Designing a minibinder against a subtilisin inhibitor domain

A loop tryptophan, flanked by methionine and proline side chains, is the landmark of this site on a subtilisin inhibitor domain-containing protein from Streptosporangiales. All structures and binding outcomes here are computed predictions, not measurements.

Target sequence: MSFVLTAARRLAALGLCAAATLAGPFATLPAHAAAGADLYITVTPRDGGAYSMHLTCDPDGGLHPYPGAACDALRSVDGYLRDLEVDPGPCPMIWDPVEVEAQGHWYGRPESYYEEFPNRCVLERELGPVAG

Starting 69-residue minibinder: MTDAELRRLMSGGEISAEGRRLFREIRRELRRRNGDSPEATRANWRRAWALAVELQAAGRTTVDPEDLQ

The predicted pose of the binder on its target:
């Protein structure tokens, strides 16, 4: 009767070997070095409630709620955040400032960004999904 | 410009897409002139908003060099 229990537990160990080959270091070594782009983005409203995000592009990801859309927006301006205008249109003239700071790299180019937006509406129209 | 002055300037109404385009043009030019440190950016940017709002109110669609003095 010990044969059956032993054989069942040996089969589970074989699964471990297969999982190791699936996670093979070759699949991660060269591509793991860098995403094509990475940005650390901080949004700071004047009255508090700051938040930060980490965006990667190619592959699109990171700790960002909309990485695909954000990377698409950035790709349309070659990663120059100061050239972004995702959704042109009107905004209320209300002074409720929000600062945005971003730092990182766009395909090897260092990127540094700072803006003080008059309110969230202007921020969203210029940065769109990049600002989360 | 101070926060209080900006609040008075931006205390109602709407900045149009054209007004925002003027702002971006003014911001770009002031950045070129004064640099892009955080302190310079805040000052240039607030000046750019004030000017864009004034130009929109005046019905202007372009920025002249005299506007940036």

That tryptophan is target W95, which the binder's first and third helices both touch. A binder loop pairs its backbone with target C91 and M93, and arginines on the second helix face target E85, E115 and E126. Each mutant is made from, and compared with, the parent sequence, meaning the best design so far.

1. Do I15K, R20L and R42I improve predicted binding, or are they a liability? They are a large liability. In the parent sequence, loop residue I15 rests on target C91 and M93, R20 forms salt bridges with target E85 and E126, and R42 pairs with target E99. The mutant cannot be placed reliably, and no single replacement can be blamed.

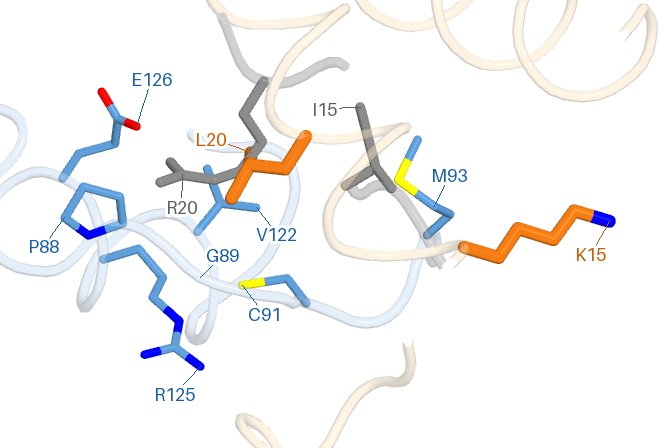
R20L and I15K, with old side chains in gray, new ones in orange, and target residues including C91, M93 and E126 in blue. Throughout, dashed lines are the polar contacts of just the one model drawn; the text goes by what most predictions agree on, which may be fewer bonds.

2. Is the mutant with M10K, E14M and R42L predicted to improve on the parent sequence? No, it is a long step backward, with no dependable placement. Binder M10 lies against target M93, I94, W95 and P118, a greasy patch that probably resists lysine's charge. However, binder E14, on target P90, and R42, paired with target E99, change too.

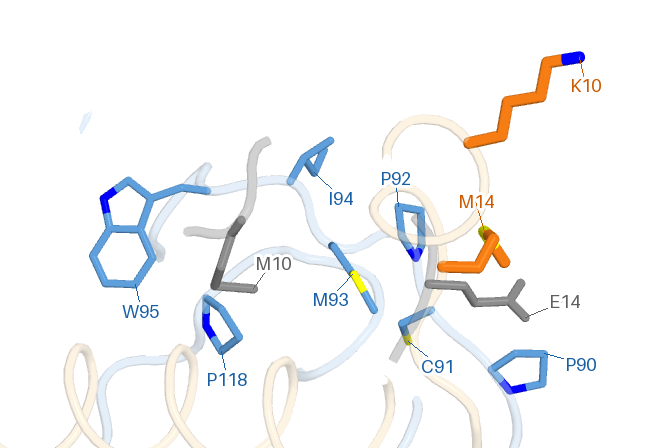
E14M and M10K near target P90, M93, I94, W95 and P118.

3. Is R20Y a gain or a loss for modelled binding? Seemingly a loss. The second-helix arginine bridges target E85 and E126 and hydrogen-bonds to the G89 backbone. Tyrosine touches target V122 and hydrogen-bonds to E126, but a neutral ring is probably a poor substitute for positive charge between acids.

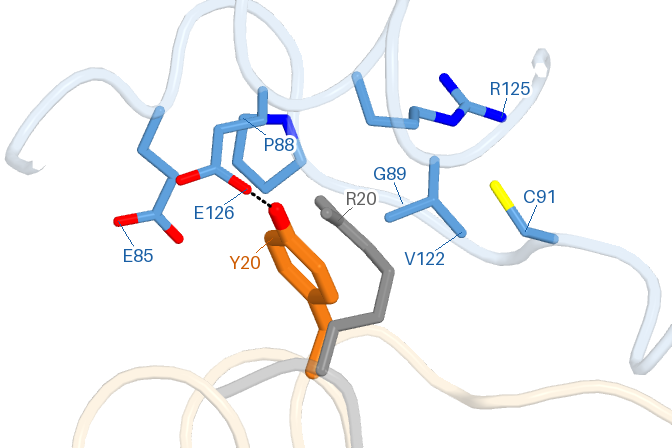
R20Y among target E85, G89, V122, R125 and E126.

4. Does F23Y improve predicted binding, or is it a liability? It improves it greatly, and this mutant becomes the parent sequence. The second-helix phenylalanine only grazes target E126, whereas tyrosine lies against target E115 and hydrogen-bonds to it. The added hydroxyl plausibly gives the ring a polar partner on this acidic surface.

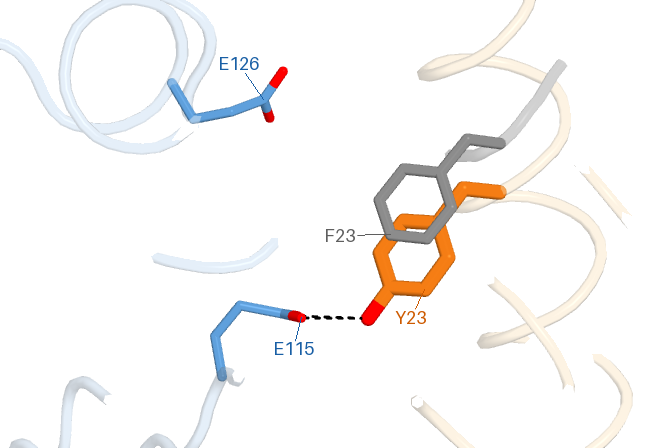
F23Y with target E115 and E126.

5. Should we expect L9T to improve on the parent sequence? No, the two are predicted to be roughly equal. The first-helix leucine brushes target M93, and threonine makes no lasting contact, so there seems to be little to lose here.

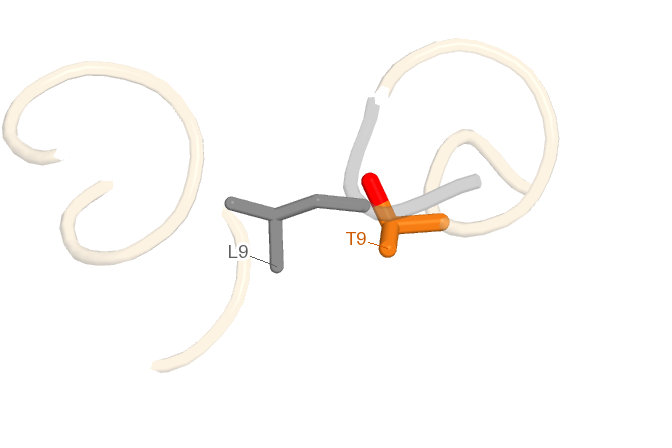
L9T, with no target residue close enough to draw.

6. Would you call D3Q, W45K and V53A together a gain or a loss? Seemingly a heavy loss, with no trustworthy complex predicted. In the parent sequence, D3 bonds to target R46 and W95, W45 lies on target Y114 and E115, and V53 meets target M93. Disturbing any of these could contribute.

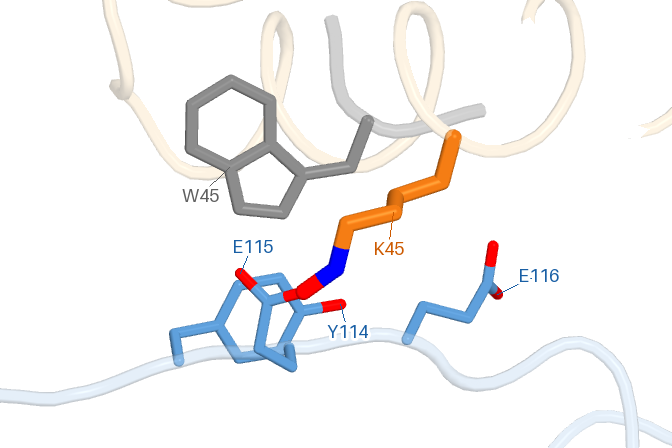
W45K beside target Y114, E115 and E116.

7. Does R24G help predicted binding, or hurt it? It hurts. The arginine forms salt bridges with target E85 and E126, while glycine holds no contact. Losing the charge is the likely cost, and glycine may also loosen the second helix.

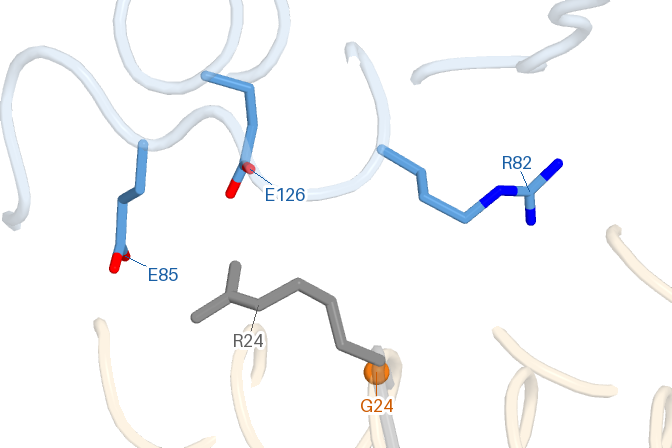
R24G with target R82, E85 and E126.

8. Is S11Y predicted to be an improvement on the parent sequence? No, it is a large step backward. Serine and tyrosine alike only skim target M93 from the binder's loop, so the contacts do not explain the drop.

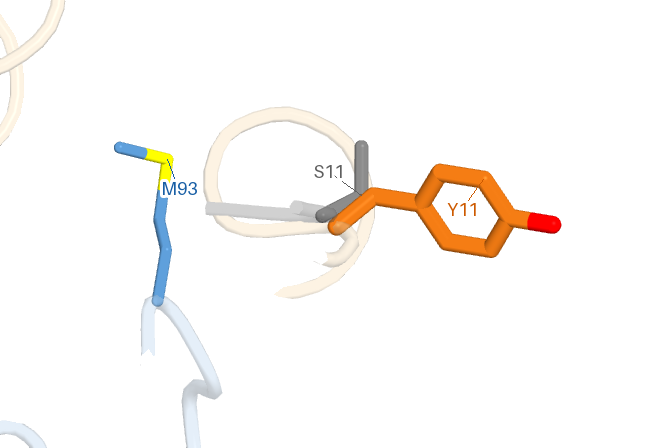
S11Y beside target M93.

9. Are L6R, R42D and Q56K a gain or a loss for computed binding? Seemingly a severe loss, and the mutant finds no reliable position. Binder L6 rests on target W95, while R42 and Q56 lightly touch target Y114 and M93, respectively. Giving up a hydrophobic contact or adding an acid near target glutamates might each hurt, but the effects are entangled.

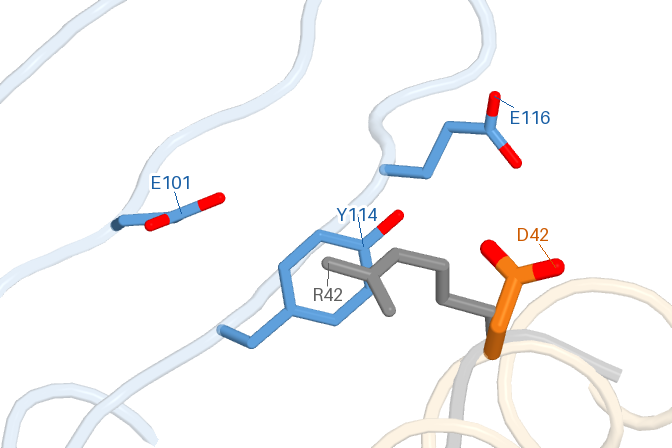
R42D, laid onto the earlier design's pose, with target E101, Y114 and E116.

10. Do R20Q, R27W and T41Y improve predicted binding, or are they a liability? They are a major liability, leaving the complex uncertain. The parent sequence pairs R20 with target E85 and E126, pairs R27 with target E115, and sets T41 against target Y114. Removing both charges probably hurts, and the added rings may crowd the interface.

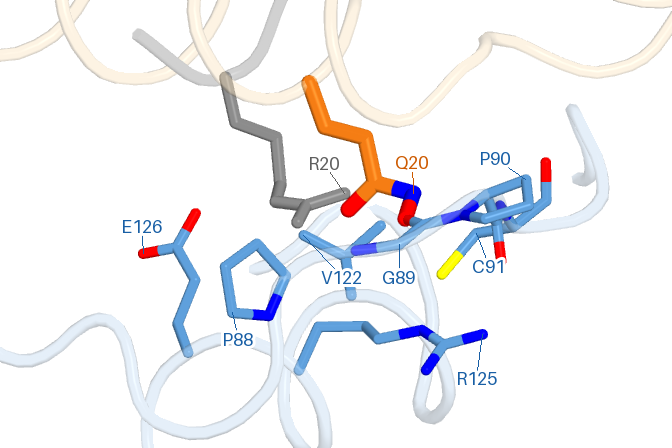
R20Q near target G89, C91, R125 and E126.

11. Is the mutant with E14I, R31D and R46L expected to beat the parent sequence? No, it falls far behind. Binder I14 keeps the contact with target P90 and adds C91. Binder D31 removes a like-charge encounter with target R82 but forms no steady bridge. Binder L46 loses the arginine's contact with target W95 and its salt bridge to E116, a plausible but unisolated cause.

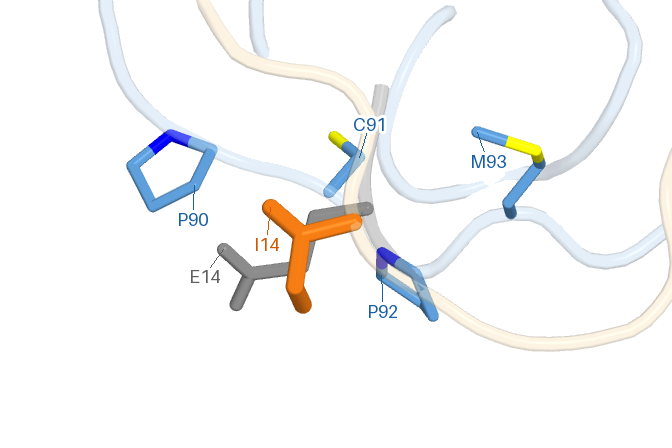
E14I with target P90, C91, P92 and M93.

12. Is R42N a gain or a loss, in your view? Seemingly a large predicted loss. On the third helix, a faint contact with target Y114 gives way to a faint one with E116, which hardly explains the result. The effect may be indirect, since binder I15, R20 and Y23 lose packing against target P118, E126 and E115, respectively. Replacing R42 may also have harmed mutants 1, 2 and 9.

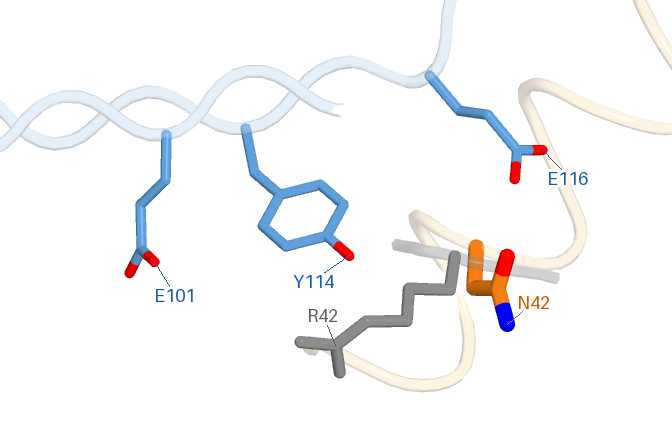
R42N near target E101, Y114 and E116.

13. Does R27A improve modelled binding, or is it a liability? It is a liability. The second-helix arginine pairs with target E115 and hydrogen-bonds to the backbone of target R82. Alanine does neither, suggesting that reach and charge matter here.

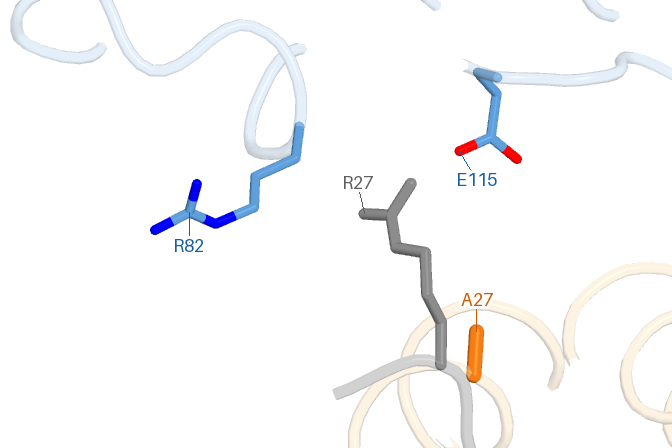
R27A with target R82 and E115.

14. Is W45L predicted to improve on the parent sequence? Yes, it is an improvement, and it is carried forward. The third-helix tryptophan lies on target Y114 and E115, with a hydrogen bond to the Y114 backbone. Leucine instead settles among target W95, E116, F117 and P118, and binder M10 gains a backbone hydrogen bond with target I94. The smaller side chain may fit this largely hydrophobic patch better.

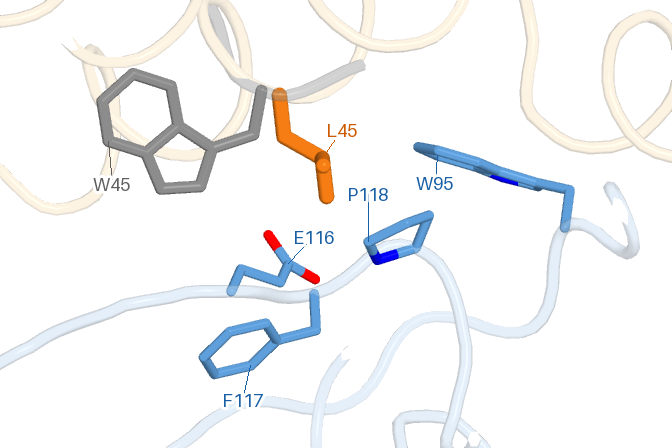
W45L, with the old binder laid onto the new pose, beside target W95, E116, F117 and P118.

15. Are M10A, T41V and E66A a gain or a loss for predicted binding? Seemingly a gain, and all three enter the parent sequence. Binder A10 still touches target M93 and now meets I94 through packing instead of a backbone bond. Binder V41 keeps threonine's contacts with target Y114 and E115 and adds E116. Binder position 66 has no steady contact either way. The credit cannot be divided.

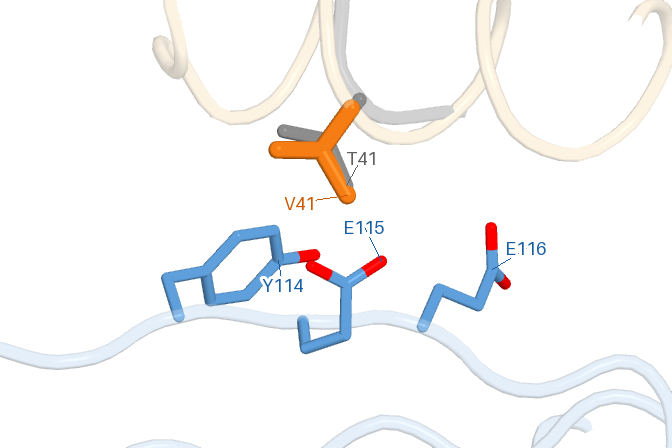
T41V against target Y114, E115 and E116.

16. Does Y23F improve predicted binding, or is it a liability? Neither; it is neutral, and Y23 stays. In this parent sequence the tyrosine no longer hydrogen-bonds to target E115, and either ring just brushes target P118, V122 and E126. The hydroxyl's value apparently depends on the rest of the binder.

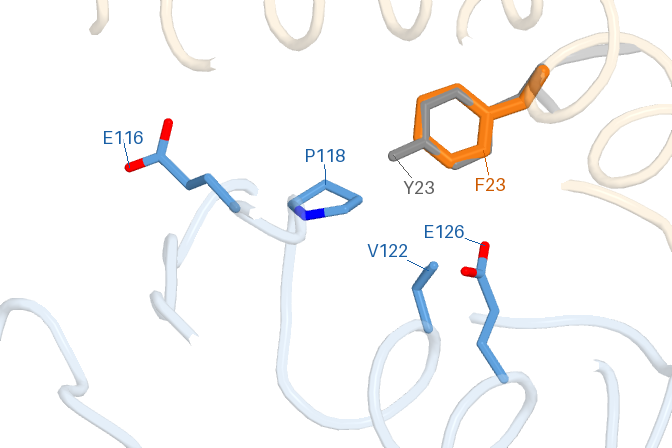
Y23F near target E116, P118, V122 and E126.

17. Is the mutant with R7K, L45M and R46K predicted to be an improvement? No, it is roughly equal and is not kept. Both binder lysines lean on target W95 as the arginines do, and methionine meets the same target residues as leucine. Preserving charge and hydrophobic character seems to suffice.

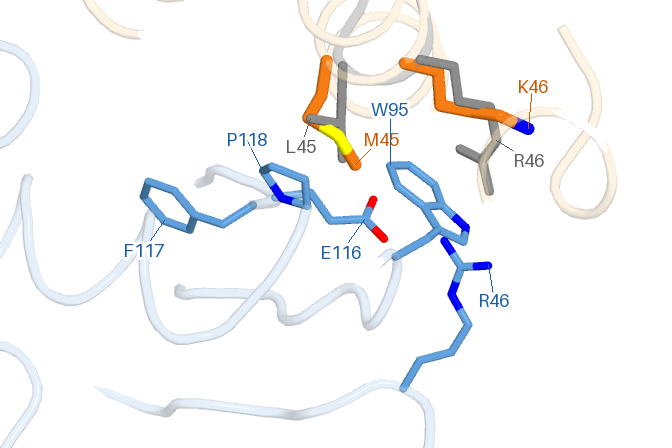
Binder L45M and R46K with target R46, W95, E116, F117 and P118.

18. Would you judge Q56M a gain or a loss for computed binding? Seemingly neither; it is a wash, and Q56 stays. Both side chains scarcely reach target M93 from the third helix, so the extra hydrophobicity probably goes unused.

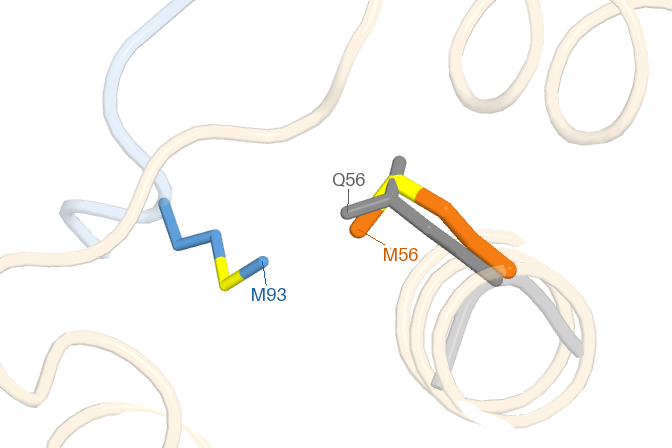
Q56M beside target M93.

The best design overall is mutant 15, which carries M10A, F23Y, T41V, W45L and E66A. It is predicted to bind far better than the starting design, with a confidently modelled interface.

Final sequence: MTDAELRRLASGGEISAEGRRLYREIRRELRRRNGDSPEAVRANLRRAWALAVELQAAGRTTVDPADLQ

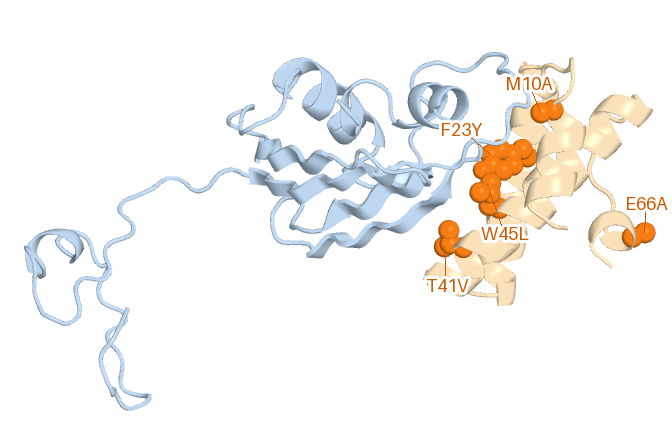
The whole final complex, with the target in pale blue, the binder in pale orange, and side chains that differ from the start as orange spheres.

The predictions favor arginines at binder positions 20, 24 and 27, facing target E85, E115 and E126; the uncharged replacement tried alone at each sets the design back. They also favor keeping binder R42, which in the final model bonds to target E99 and Y114. Every mutant that replaces it fares far worse.

Around target W95 and P118, the predictions favor a medium-sized hydrophobic residue at binder position 45. Leucine outperforms tryptophan, and methionine appears tolerated. Binder L6, W49 and long basic side chains at 7 and 46 also cover target W95, while binder G13 and I15 pair their backbones with target M93 and C91. Small nonpolar residues at binder positions 10 and 41 are supported only jointly with E66A. At binder position 23, tyrosine matches or beats phenylalanine, depending on the background.

The predictions argue against removing positive charge opposite the target's glutamates, against tyrosine at binder position 11 and, less certainly because those replacements come in groups, against charging the binder's hydrophobic contacts at 6, 10, 15 and 45.